Sixteen-letter-free title aside, see below.

A nanobody against a DUF3775 domain protein

The target was a DUF3775 domain-containing protein from Rhodobacterales: MLDISLAKIVRVIALAREYGSDGVSTRRYISELNEDEQSSLVALMWVGRGSYAPDDIEEARRLAVAEHTAPTETYLGGEPQLADMLEDGLDAMEINVADAEDHLRERP

The starting nanobody, numbered sequentially along its chain, was: QVQLVESGGGLVQAGGSLRLSCAASGRPLSSLVVGWFRQAQGKEREFVATITGSRGNTYYTNSVKGRFTISRDDATNTVYLQMNSLKPEDTAIYYCAALRLAAYVSISSPEGYDYWGQGTQVTVSS

All structures and binding outcomes described here were computed, not measured.

The first mutant, Y104→R in the nanobody's CDR3 loop, was predicted to bind less tightly than the starting design. The tyrosine had rested against the target's V42, W46, A64, E67, H68 and Y75, and hydrogen-bonded to the backbone of A64. With arginine, the binder could not be placed reliably. A flexible, charged chain was probably a poor substitute for a ring on this partly aromatic surface.

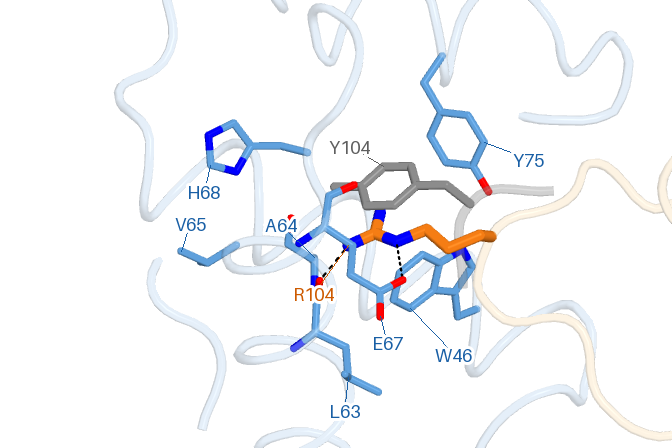
Y104→R near target W46, A64, E67, H68 and Y75, with the old side chain gray, the new one orange and target residues blue. Each close-up shows one of several predicted models, with close polar atoms joined by dashes; a bond that most other predictions lack is treated as absent in the text.

Next door, V105→Y was expected to weaken binding. The valine had used its backbone to hydrogen-bond with target R49 and Y75, and the tyrosine mutant gave no trustworthy arrangement of the complex. A broad, rigid ring may have been hard to accommodate there. The starting design remained the template, the best design so far.

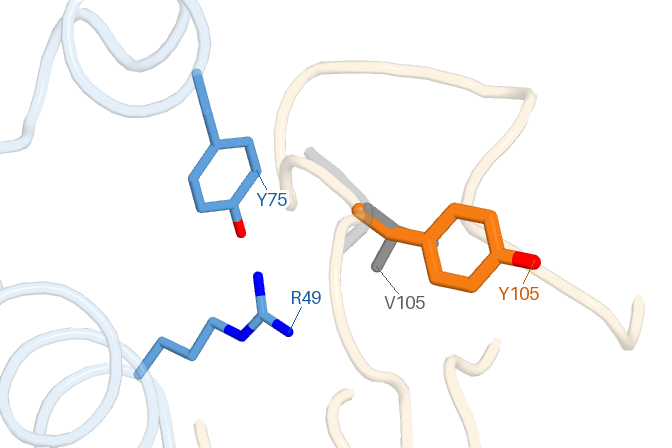
V105→Y with target R49 and Y75.

Three CDR3 replacements came together in R100→P, V105→A and G112→D, and the combination was predicted to improve binding. A105 kept the backbone bonds to target R49 and Y75, while positions 100 and 112 made no lasting contact before or after. In CDR2, R55 traded its contact with target A92 for a hydrogen bond to the V47 backbone, and N57 took over from T52 in leaning on target R49. Binder S106 lost its bond to target E79. No single replacement could be given the credit, and all three entered the template.

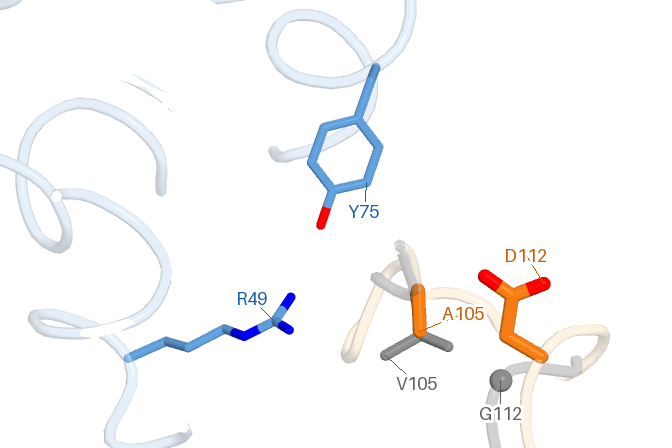
V105→A and G112→D, shown with target R49 and Y75.

When A102→R was compared with this template, its modelled binding was better. Like alanine, the arginine bonded to target R49 only through its backbone, so the benefit may have been indirect. Binder K65, in the framework, gained a salt bridge to target D84, and both S106 and the backbone of I107 formed hydrogen bonds to target E79, although T52 lost its bond to the R49 backbone. R102 was carried forward.

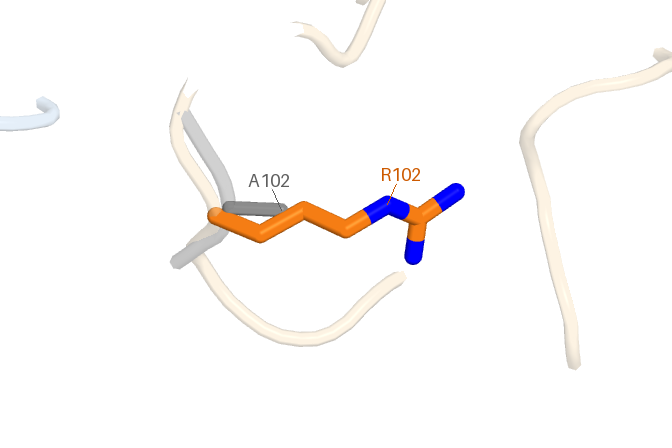
A102→R, with no target residue near enough to be drawn.

The CDR2 mutant T52→N was predicted to bind about as tightly as the template. Threonine had sat against target R49 and G50, whereas asparagine hydrogen-bonded to the R49 backbone. One modest interaction seemed to compensate for the other, and T52 stayed.

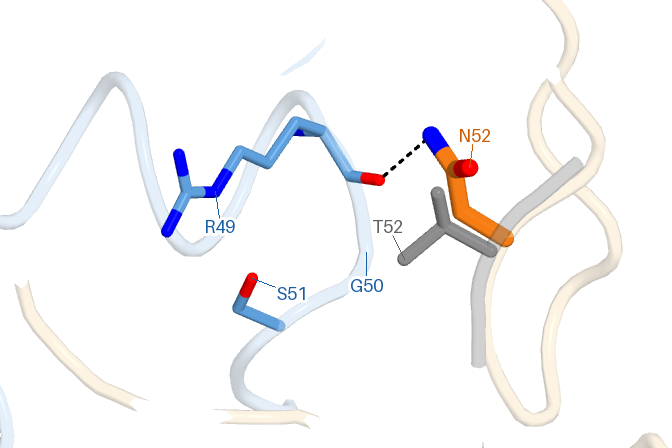
T52→N with target R49, G50 and S51.

The neighbouring replacement, G53→E, was expected to weaken binding. Glycine had only grazed target G50, and glutamate did little more than brush G50 and S51. Binder T52 exchanged its packing on G50 for a bond to the R49 backbone, while R55 let go of target V47. Losing glycine's backbone freedom may have disturbed CDR2, with no useful contact from the new acid in return.

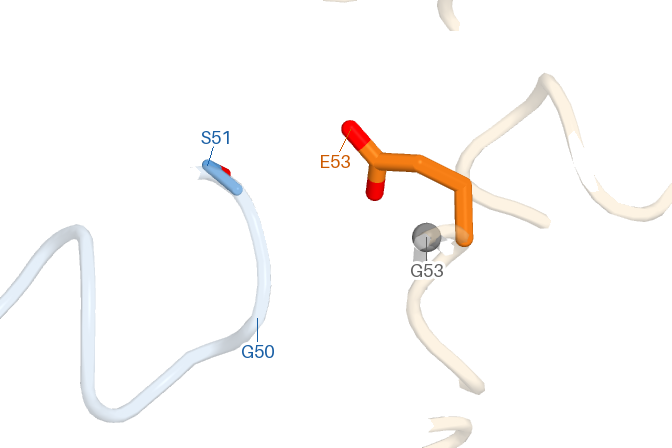
G53→E with target G50 and S51.

Back in CDR3, S106→A impaired predicted binding. The serine had hydrogen-bonded to target E79, but alanine, lacking a hydroxyl, made only glancing contact with Y75, G78 and E79. Binder K65 also lost a bond to target Q81. The hydroxyl appeared to be a useful partner for this acidic spot, and serine was retained.

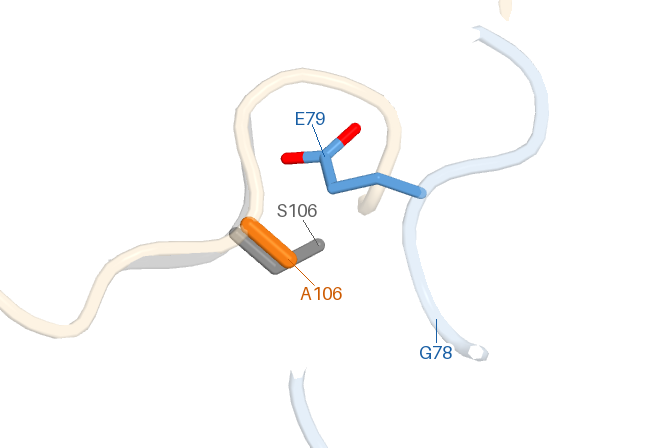
S106→A with target G78 and E79.

The modelled binding of R55→K, in CDR2, was judged worse than the template's. Arginine had hydrogen-bonded to the backbone of target V47, while lysine found no stable partner. The bonds from binder K65 to target Q81 and from S106 to target E79 also disappeared. Positive charge alone was apparently insufficient, perhaps because arginine's longer reach and flat guanidinium group served a backbone carbonyl better.

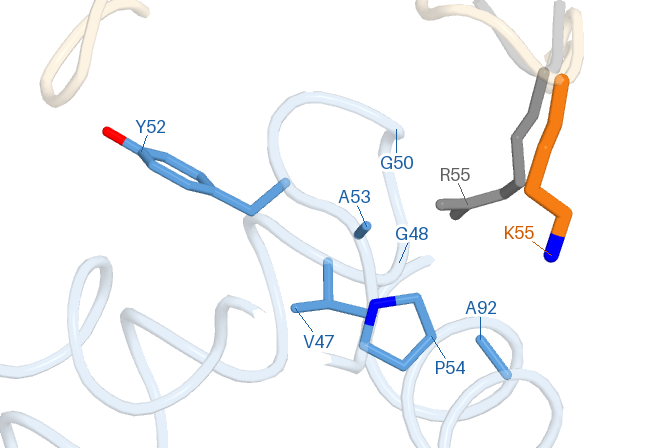
R55→K with target V47, G48, Y52 and A92 among the residues drawn.

The CDR3 mutant L101→S was predicted to bind more tightly than the template. Leucine had packed against target S51, whereas the serine's backbone hydrogen-bonded to both R49 and S51. Binder R102 gave up its backbone bond to R49 but bonded to the S51 backbone, lay against target Y52 and formed a salt bridge with target D56. A103 lost its packing on target W46, and K65 its bond to Q81. A small, neutral side chain probably let the loop settle into a better position, and S101 joined the template.

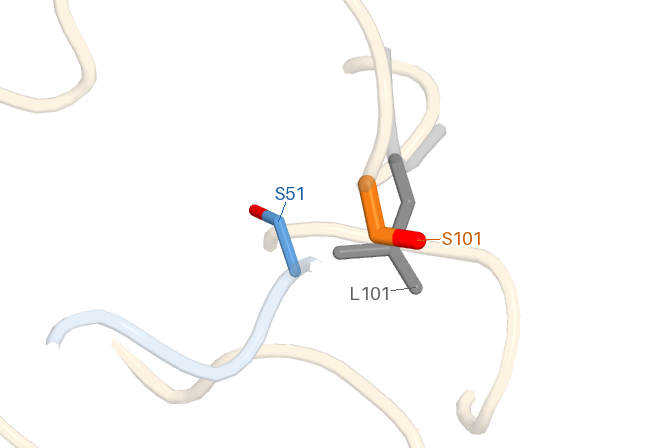
L101→S with target S51.

Two positions along, A103→P was expected to weaken binding. Alanine's backbone had hydrogen-bonded to target R49, and proline instead pressed against W46, L63 and E67. Some contacts were gained elsewhere, including binder Y104 with target V42, but S101 lost its backbone bond to target S51 and N57 came away from R49 and G50. Proline is rigid and has no backbone NH, so it may have upset a bonding pattern that mattered more than extra packing.

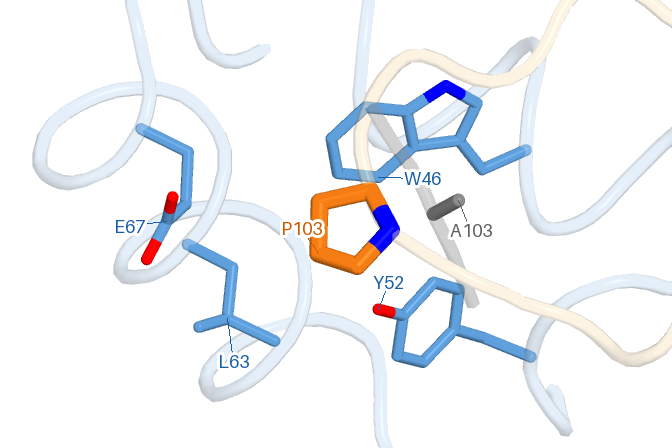
A103→P with target W46, Y52, L63 and E67.

Introducing an acid with S101→D impaired predicted binding. Aspartate touched and hydrogen-bonded to target S51, but serine's backbone bonds to R49 and S51 were gone. Binder R102 also lost its hold on target S51 and Y52, although A103 regained contact with W46. A negative charge seemed to unsettle this stretch of the loop, and the template kept serine.

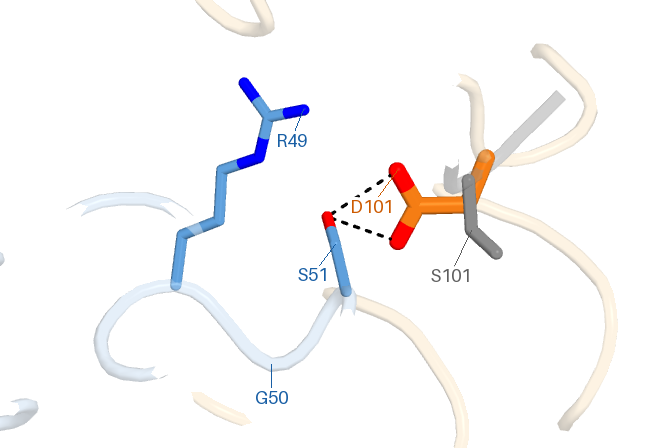
S101→D with target R49, G50 and S51.

Set against the template, S106→G was judged worse in modelled binding. By now the serine was hydrogen-bonding to the backbone of target G78 as well as to E79, and glycine merely skimmed Y75 and E79. As with alanine, the missing hydroxyl was a likely cause.

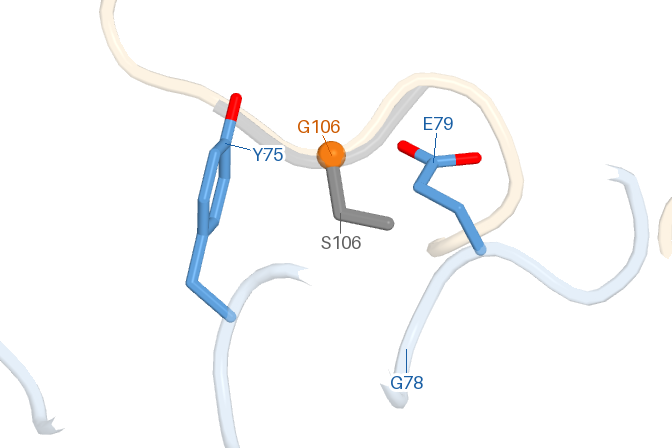
S106→G with target Y75, G78 and E79.

The I107→T mutant, also in CDR3, was predicted to bind about as tightly as the template. Isoleucine had lain against target R49 and M85, with a backbone bond to E79. Threonine kept the R49 contact and hydrogen-bonded to E79, but no longer reached M85, and binder S106 lost its own bond to E79. The new polar contact may have offset those losses. Isoleucine stayed.

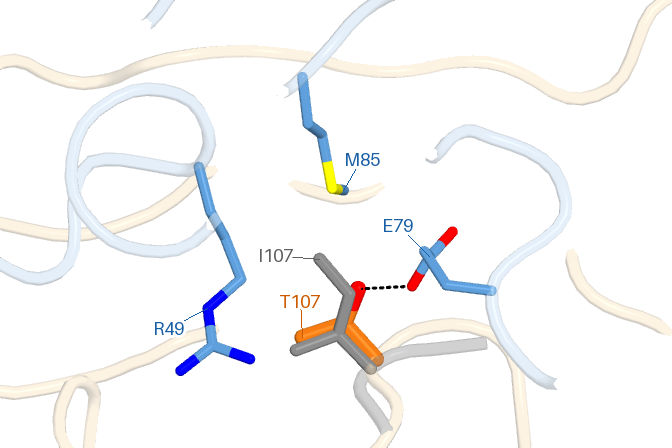
I107→T with target R49, E79 and M85.

S101→T was expected to leave binding essentially as it was. Threonine preserved the backbone bond to target S51, though not the one to R49. This fitted the idea that the position suited a small, uncharged residue with a hydroxyl, and the template was unchanged.

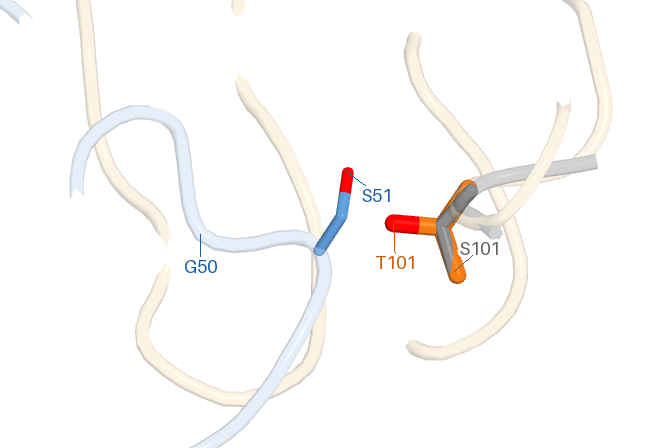
S101→T with target G50 and S51.

With S106→W, predicted binding fell steeply. Tryptophan packed against target Y75 and G78 and hydrogen-bonded to the Y75 backbone, but serine's bonds to G78 and E79 were lost. Like alanine and glycine, it had no hydroxyl, and its bulk may have imposed a further cost that the new contacts could not repay.

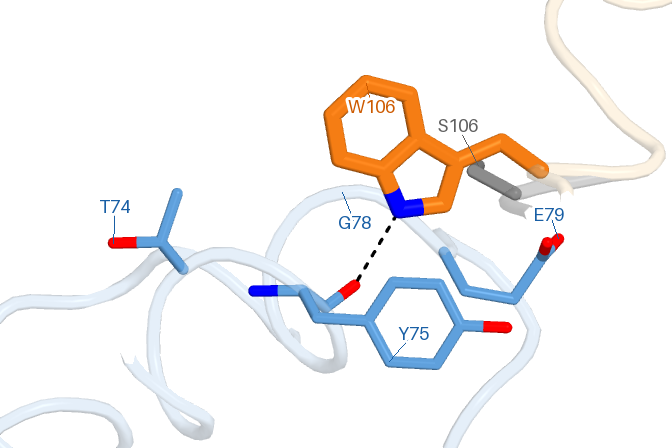
S106→W with target T74, Y75, G78 and E79.

The A105→K mutant was compared with the template, and its modelled binding came out better. Lysine made the same backbone bonds to target R49 and Y75 as alanine, so the contacts did not explain the gain. A flexible chain might fit where tyrosine's ring had not, and a positive charge might suit this acidic target, but both ideas remained conjecture. K105 was kept.

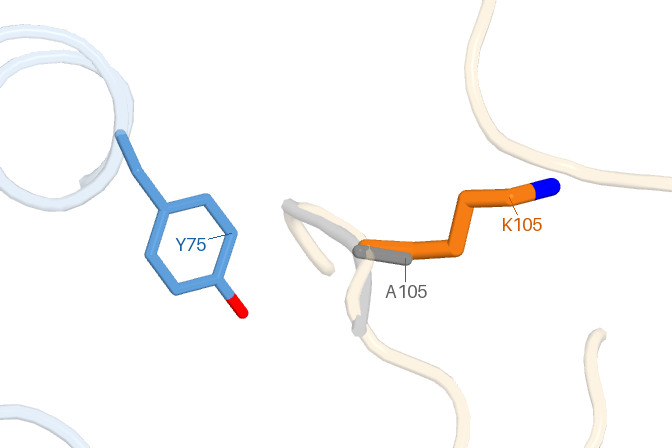
A105→K with target Y75.

That mutant was the best overall, carrying R100→P, L101→S, A102→R, V105→K and G112→D relative to the start. It was predicted to bind far better than the starting nanobody, with a confidently modelled interface.

Its sequence was: QVQLVESGGGLVQAGGSLRLSCAASGRPLSSLVVGWFRQAQGKEREFVATITGSRGNTYYTNSVKGRFTISRDDATNTVYLQMNSLKPEDTAIYYCAALPSRAYKSISSPEDYDYWGQGTQVTVSS

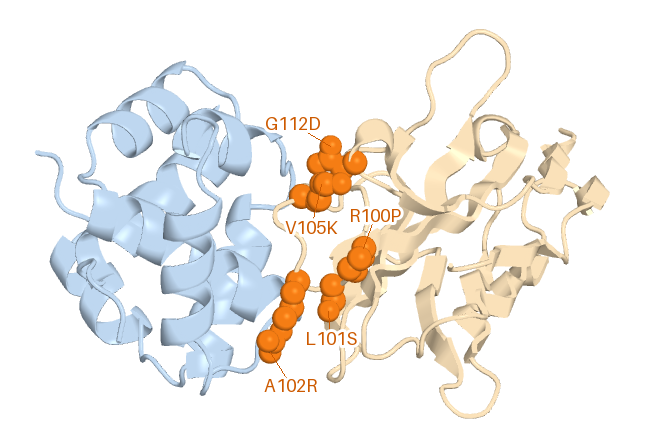
The final complex, with the target pale blue, the binder pale orange and side chains that differ from the start as orange spheres.

For this target, the predictions favored a CDR3 that hydrogen-bonded through its backbone at positions 101, 103 and 105, all reaching target R49. Serine or threonine suited 101, alanine suited 103, and lysine did best of the residues tried at 105. Around that stretch, they favored arginine at 102, which ended in salt bridges with target D56 and E59, and tyrosine at 104 against target W46, H68 and Y75. Serine was preferred at 106, beside target G78 and E79, while 107 accepted isoleucine or threonine.

In CDR2, they favored glycine at 53 and arginine at 55, with threonine or asparagine at 52. Binder N57, Y59, Y60, K65 and S108 also carried the final interface, Y59 most broadly, but were never varied. The replacements to avoid, on these predictions, were acids at 53 and 101, lysine at 55, proline at 103, arginine at 104, tyrosine at 105, and alanine, glycine or above all tryptophan at 106.